A binder for this site on the HTH hxlR-type domain-containing protein has to cover helices rich in aliphatic side chains while accommodating the prolines, backbone polar groups and scattered charges around them. Burying the nonpolar surface is favorable, but any polar group stripped of water needs a new partner.

Target sequence: MNAIALFPPPPSLEGPFDATKCPVRDVLDQIGDKWTLLILLTLIPGPSRFSAIQRAVPDISKRMLTQTLRNLERNGMITRKVYATKPPSVEYALAKLGVALLGPVSQLLNWAGEHHADIRTARERFDRAQTAGLMEANDPIA

Starting minibinder, 69 residues: SDDMSLSELLDEFIAFGRARIAAIEAGDTEEGRELAREYERRRERVEPRLPRFLRLGREHLGLPDADDQ

All structures and effects on binding described here were computed, not measured. Each trial was compared with the parent sequence, the best design up to that point. Target residues are labelled as such, and all others belong to the binder.

## Trial 1: R20I

R20, in helix 1, lay against target P47 and hydrogen-bonded to the backbone of target L94. Predicted affinity fell with isoleucine. The variant could not be placed reliably, but a likely cause was that isoleucine's side chain cannot donate that bond.

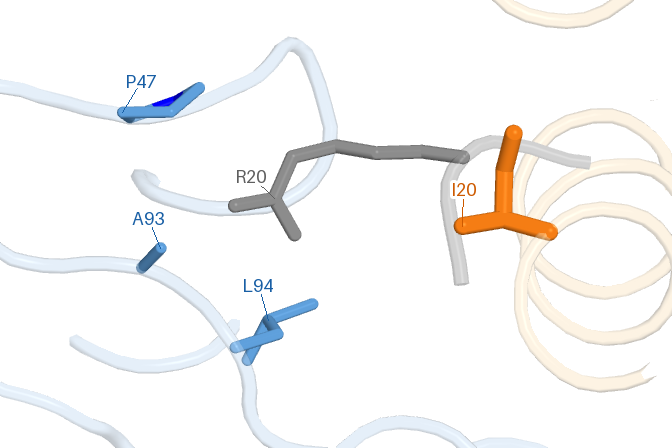
R20I near target P47, A93 and L94, with the old side chain gray, the new one orange and target residues blue. Here and below, any dashes link polar atoms that lie close in one sampled model; the text follows the consensus of the predictions, so the two can differ.

## Trial 2: D11N/Q69V

D11 in helix 1 grazed target S106, and the terminal Q69 grazed target P58 and D59. Predicted affinity was essentially unchanged. N11 kept its marginal contact and V69 had no lasting one, suggesting that neither position contributed much here.

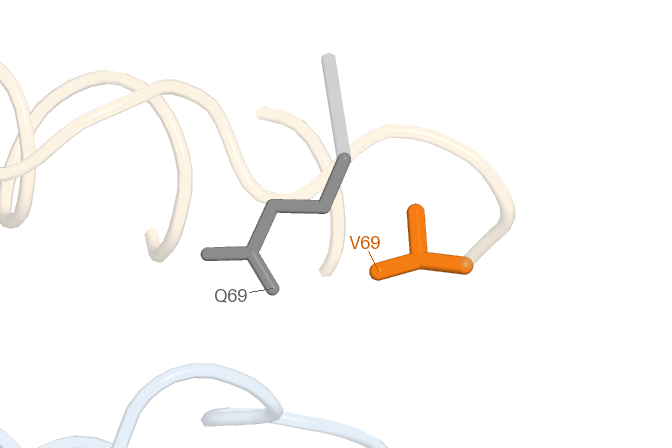
Q69V, with the old binder overlaid on the new pose and no target residue near enough to draw.

## Trial 3: R18M

R18 in helix 1 rested on target V99. The predicted effect of methionine was neutral. It also met target V99, so this contact probably needed no charge. Elsewhere, L54 gained target A56 and L61 lost target L38.

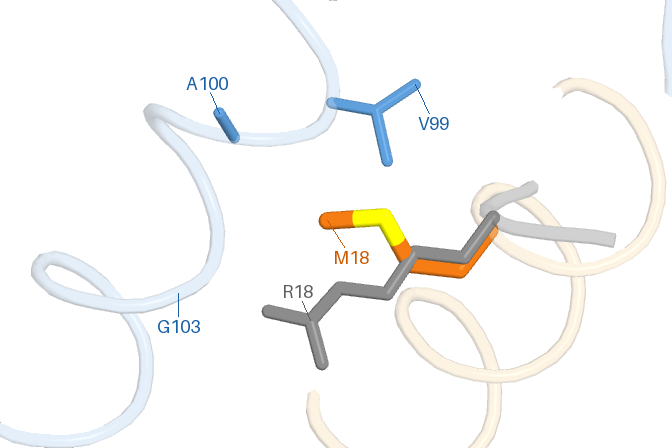
R18M beside target V99, A100 and G103.

## Trial 4: Q69N

This mutation shortened the terminal residue that brushed target P58 and D59. Predicted affinity held level. N69 found no stable partner, as might be expected of a loose chain end.

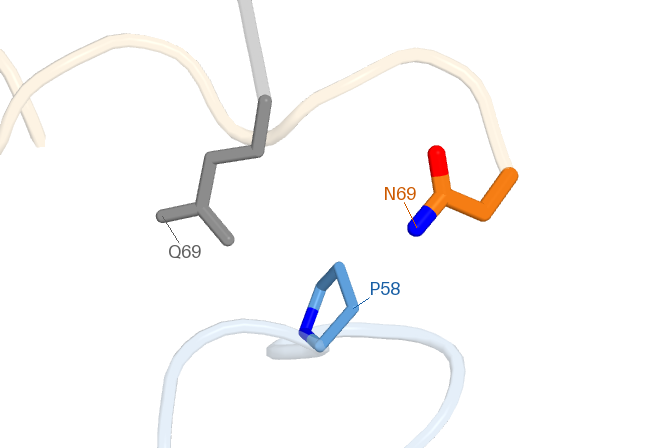
Q69N near target P58, with the old binder overlaid on the new pose.

## Trial 5: R20W

Tryptophan replaced the arginine that touched target P47 and bonded to the backbone of target L94. The mutation was expected to reduce affinity, and no dependable complex emerged. A rigid indole probably could not reproduce arginine's reach and bonding geometry.

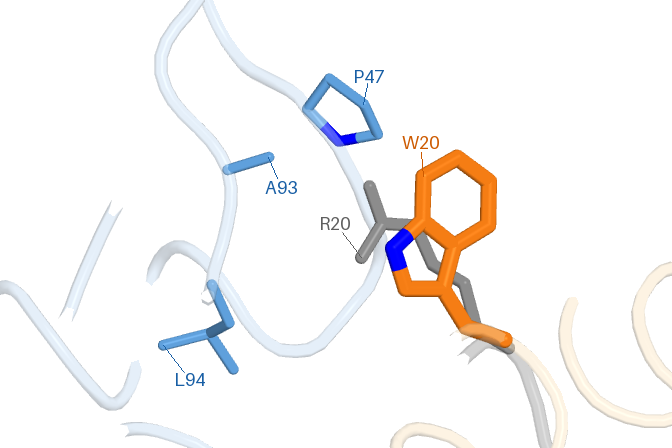
R20W with target P47, A93 and L94.

## Trial 6: I14K

I14 in helix 1 sat against target L102. Lysine left predicted affinity about the same. It touched target L102 and G103, while E47 gained contact with target P45. Lysine's methylene chain may have stood in for isoleucine.

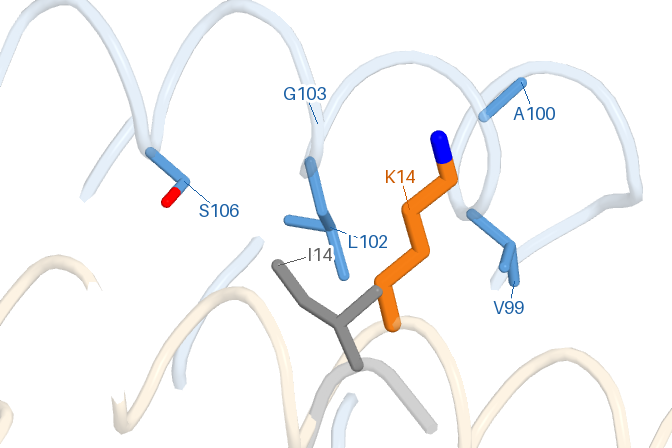
I14K among target V99, L102, G103 and S106.

## Trial 7: I14K/R20F

I14 contacted target L102, and R20 engaged target P47 and L94. Predicted affinity was lower for the pair, whose binding mode was uncertain. Since I14K alone had been neutral, R20F was the likelier cause, plausibly through loss of the hydrogen bond.

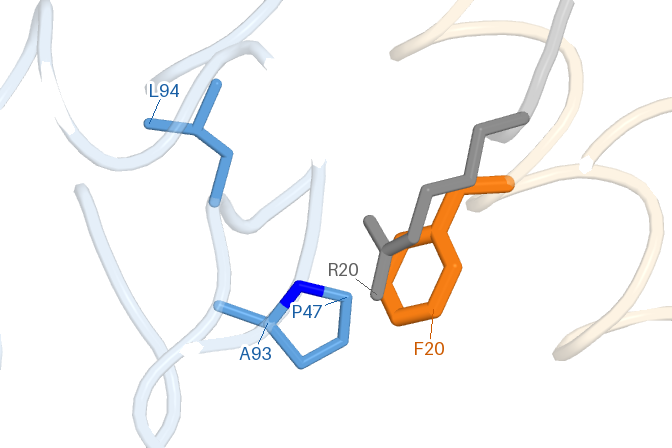
R20F next to target P47, A93 and L94.

## Trial 8: L10Y/F13I

In helix 1, L10 lay on target S106 and L109, and F13 covered target I44 and P45. The predicted effect was negative, and the new contacts could not be assigned. Tyrosine may have crowded its site or isoleucine underfilled the other, but neither mutation was tested alone.

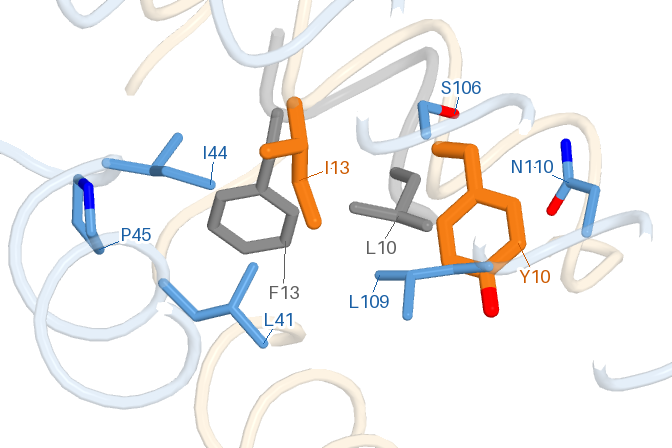
L10Y/F13I overlaid on the earlier design's pose, near target I44, P45, S106 and L109.

## Trial 9: F53L

F53 in helix 2 pressed against target L41 and I44. Predicted affinity rose with leucine, and F53L entered the parent sequence. L53 retained only target L41, but E47, L50 and L54 gained target P45, T42 and A56, respectively. The smaller side chain may have let helix 2 settle more snugly.

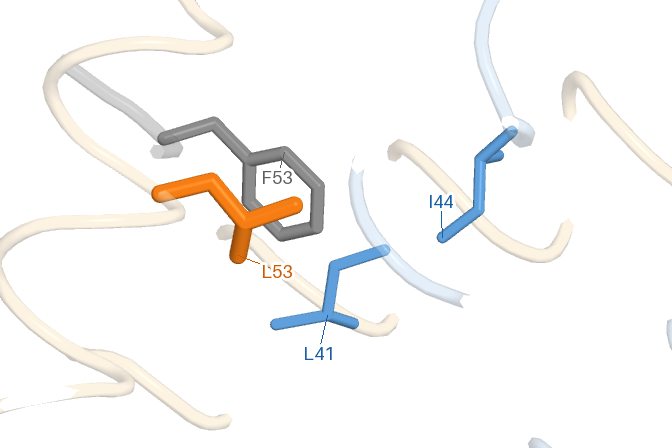
F53L facing target L41 and I44.

## Trial 10: F16Y/R20L

F16 in helix 1 touched target I44 and P45, while R20 bonded to the backbone of target L94. Predicted affinity fell sharply, with no trustworthy placement of the binder. Leucine's inability to make that bond fit the earlier R20 results, although tyrosine's added hydroxyl may also have been costly.

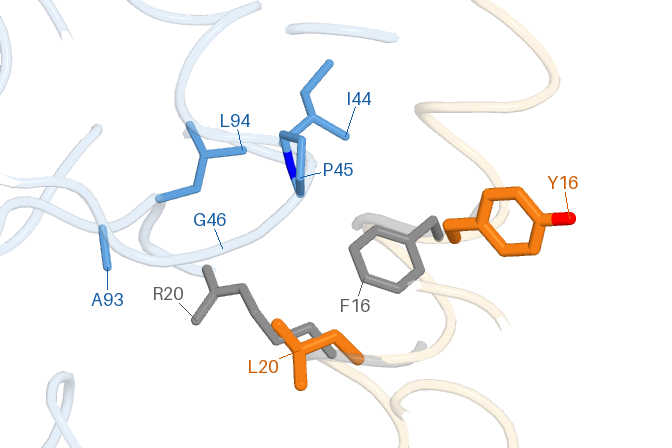
F16Y/R20L with target I44, P45, G46, A93 and L94.

## Trial 11: L6F/D11E

In helix 1, L6 contacted target L109, and D11 by now hydrogen-bonded to target S106. Predicted affinity was much higher, and both mutations joined the parent sequence. F6 and E11 kept the same partners, so the contacts alone did not explain the gain. Broader nonpolar coverage or a longer reach to the serine could have contributed, but the two were not separated.

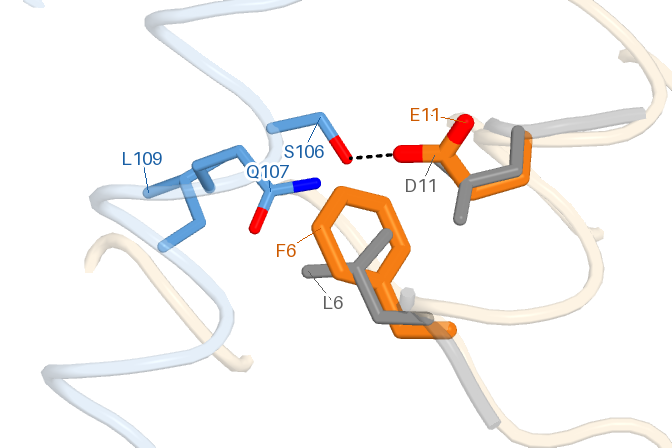
L6F/D11E alongside target S106, Q107 and L109.

## Trial 12: D68A

D68, in the C-terminal tail, had no persistent target contact. Alanine made no appreciable difference to predicted affinity. It also stayed unengaged, suggesting that the charge was dispensable. Elsewhere, Y39 lost its hydrogen bond to the backbone of target P45.

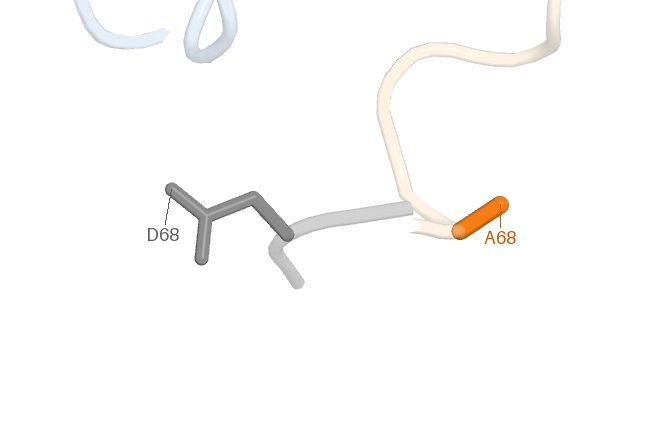
D68A, with the old binder superimposed on the new pose and no target residue within drawing range.

## Trial 13: F6P

F6 leaned on target L109. Proline was expected to reduce affinity greatly. P6 made no sustained contact with the target, so lost nonpolar packing was a likely reason. Lacking a backbone NH, proline may also have disturbed the start of helix 1.

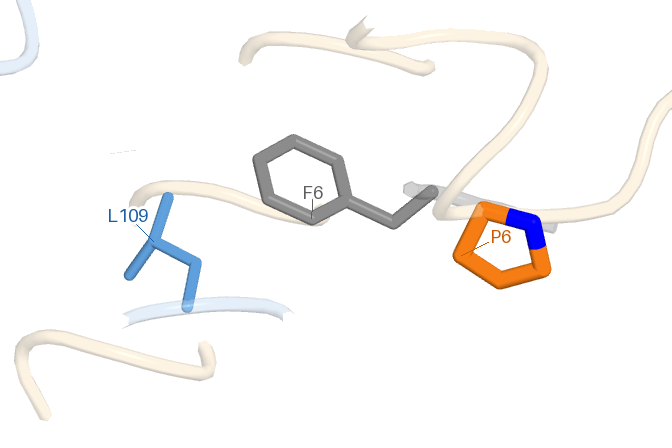
F6P opposite target L109.

## Trial 14: Y39Q

Y39 in helix 2 hydrogen-bonded to the backbone of target P45. With glutamine, predicted affinity scarcely moved. Q39 had no regular partner on the target, suggesting that the tyrosine's bond offered little advantage over bonding to water.

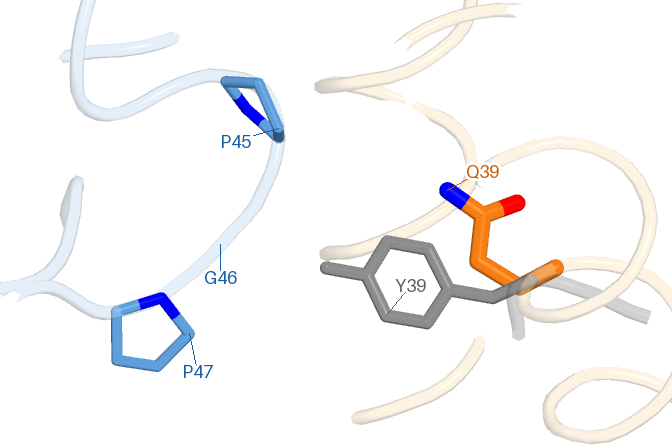
Y39Q near target P45, G46 and P47.

## Trial 15: E11Q

E11 formed a hydrogen bond with target S106. Exchanging its carboxylate for an amide had a neutral predicted effect. Q11 preserved the bond, which apparently did not require a negative charge.

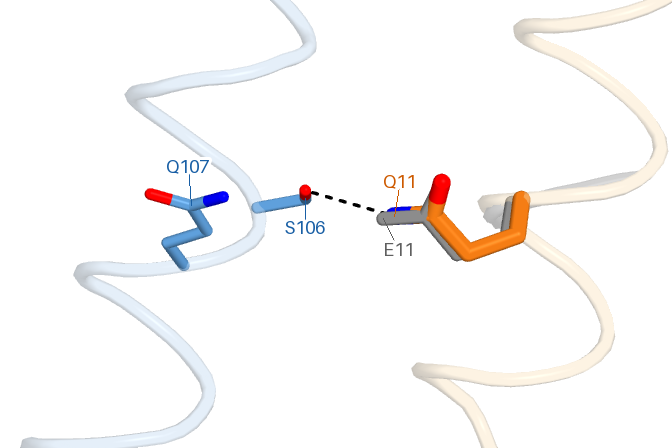
E11Q beside target S106 and Q107.

## Trial 16: I21Q/L54Y

I21 in helix 1 met target K96 and V99, and L54 in helix 2 nestled among target L41, T42 and A56. The predicted effect was strongly negative, and the complex could not be modelled with confidence. Added polarity at position 21, added bulk at 54, or both may have disrupted packing.

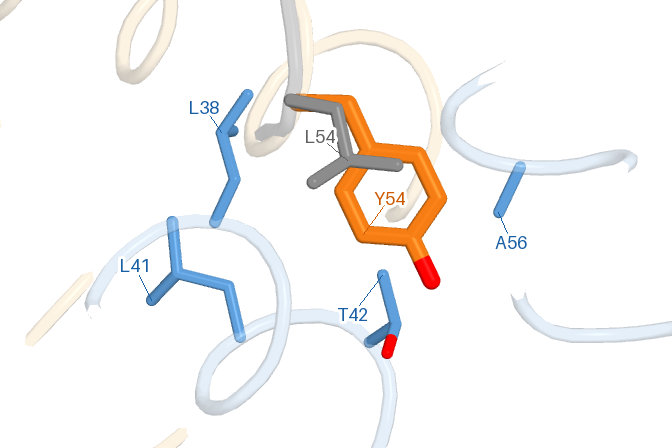
L54Y among target L38, L41, T42 and A56.

## Trial 17: F16V

F16 rested on target P45. Valine was expected to enhance affinity and was carried into the parent sequence. V16 only skimmed target I44 and P45, while R43 gained contact with target P45. S7 lost its hydrogen bond to target N110, and R18 and L50 lost target V99 and P45, respectively. Removing the ring may have made room for R43, though these contact changes did not clearly explain the gain.

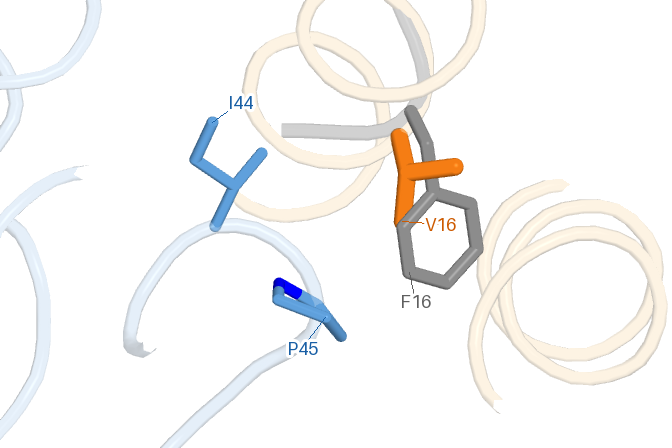
F16V next to target I44 and P45.

## Trial 18: H60W

H60 in helix 2 made glancing contact with target L109. Predicted affinity was similar with tryptophan, so the parent sequence stood. W60 reached target A112 and G113, perhaps too shallow a surface to reward a large ring.

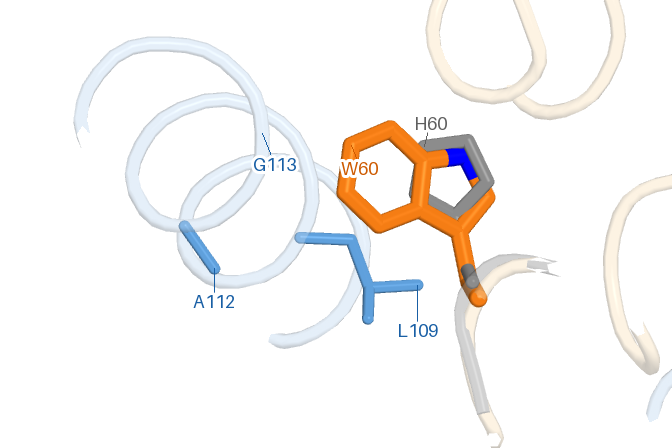
H60W with target L109, A112 and G113.

## The resulting design and its interface

The best design combined L6F/D11E/F16V/F53L. Its predicted affinity was far higher than that of the starting design, and its interface was modelled with confidence.

Final sequence: SDDMSFSELLEEFIAVGRARIAAIEAGDTEEGRELAREYERRRERVEPRLPRLLRLGREHLGLPDADDQ

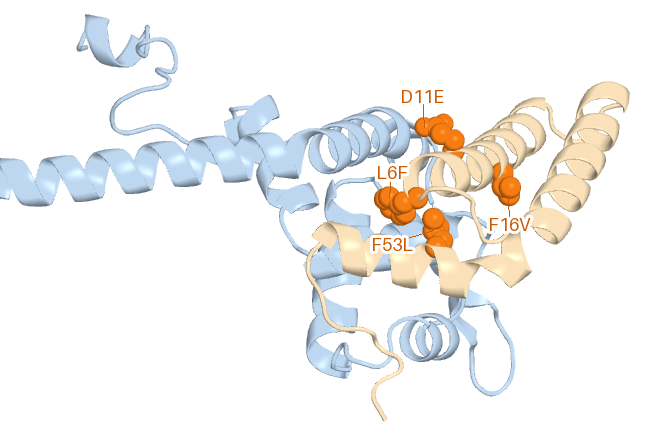
The final complex, with the target pale blue, the binder pale orange and side chains that differ from the start as orange spheres.

The predictions favor a largely nonpolar face across both helices, with arginine at position 20 to bond to the backbone of target L94. In helix 1, they favor a large hydrophobic side chain at 6 against target L109, glutamate or glutamine at 11 for target S106, and valine over phenylalanine at 16. In helix 2, leucine suited target L41 better than phenylalanine at 53.

L10, F13, I21 and L54 appear worth keeping, although they were changed only in pairs. The salt bridges from E25 to target K96 and from R58 to target D59 went untested, as did the packing of L61 and L63 around target L38. Positions 14, 18, 39, 60, 68 and 69 tolerated substitution. The predictions argue against replacing R20 with hydrophobic residues, placing proline at 6, or assuming that a larger ring with more contacts will bind more tightly.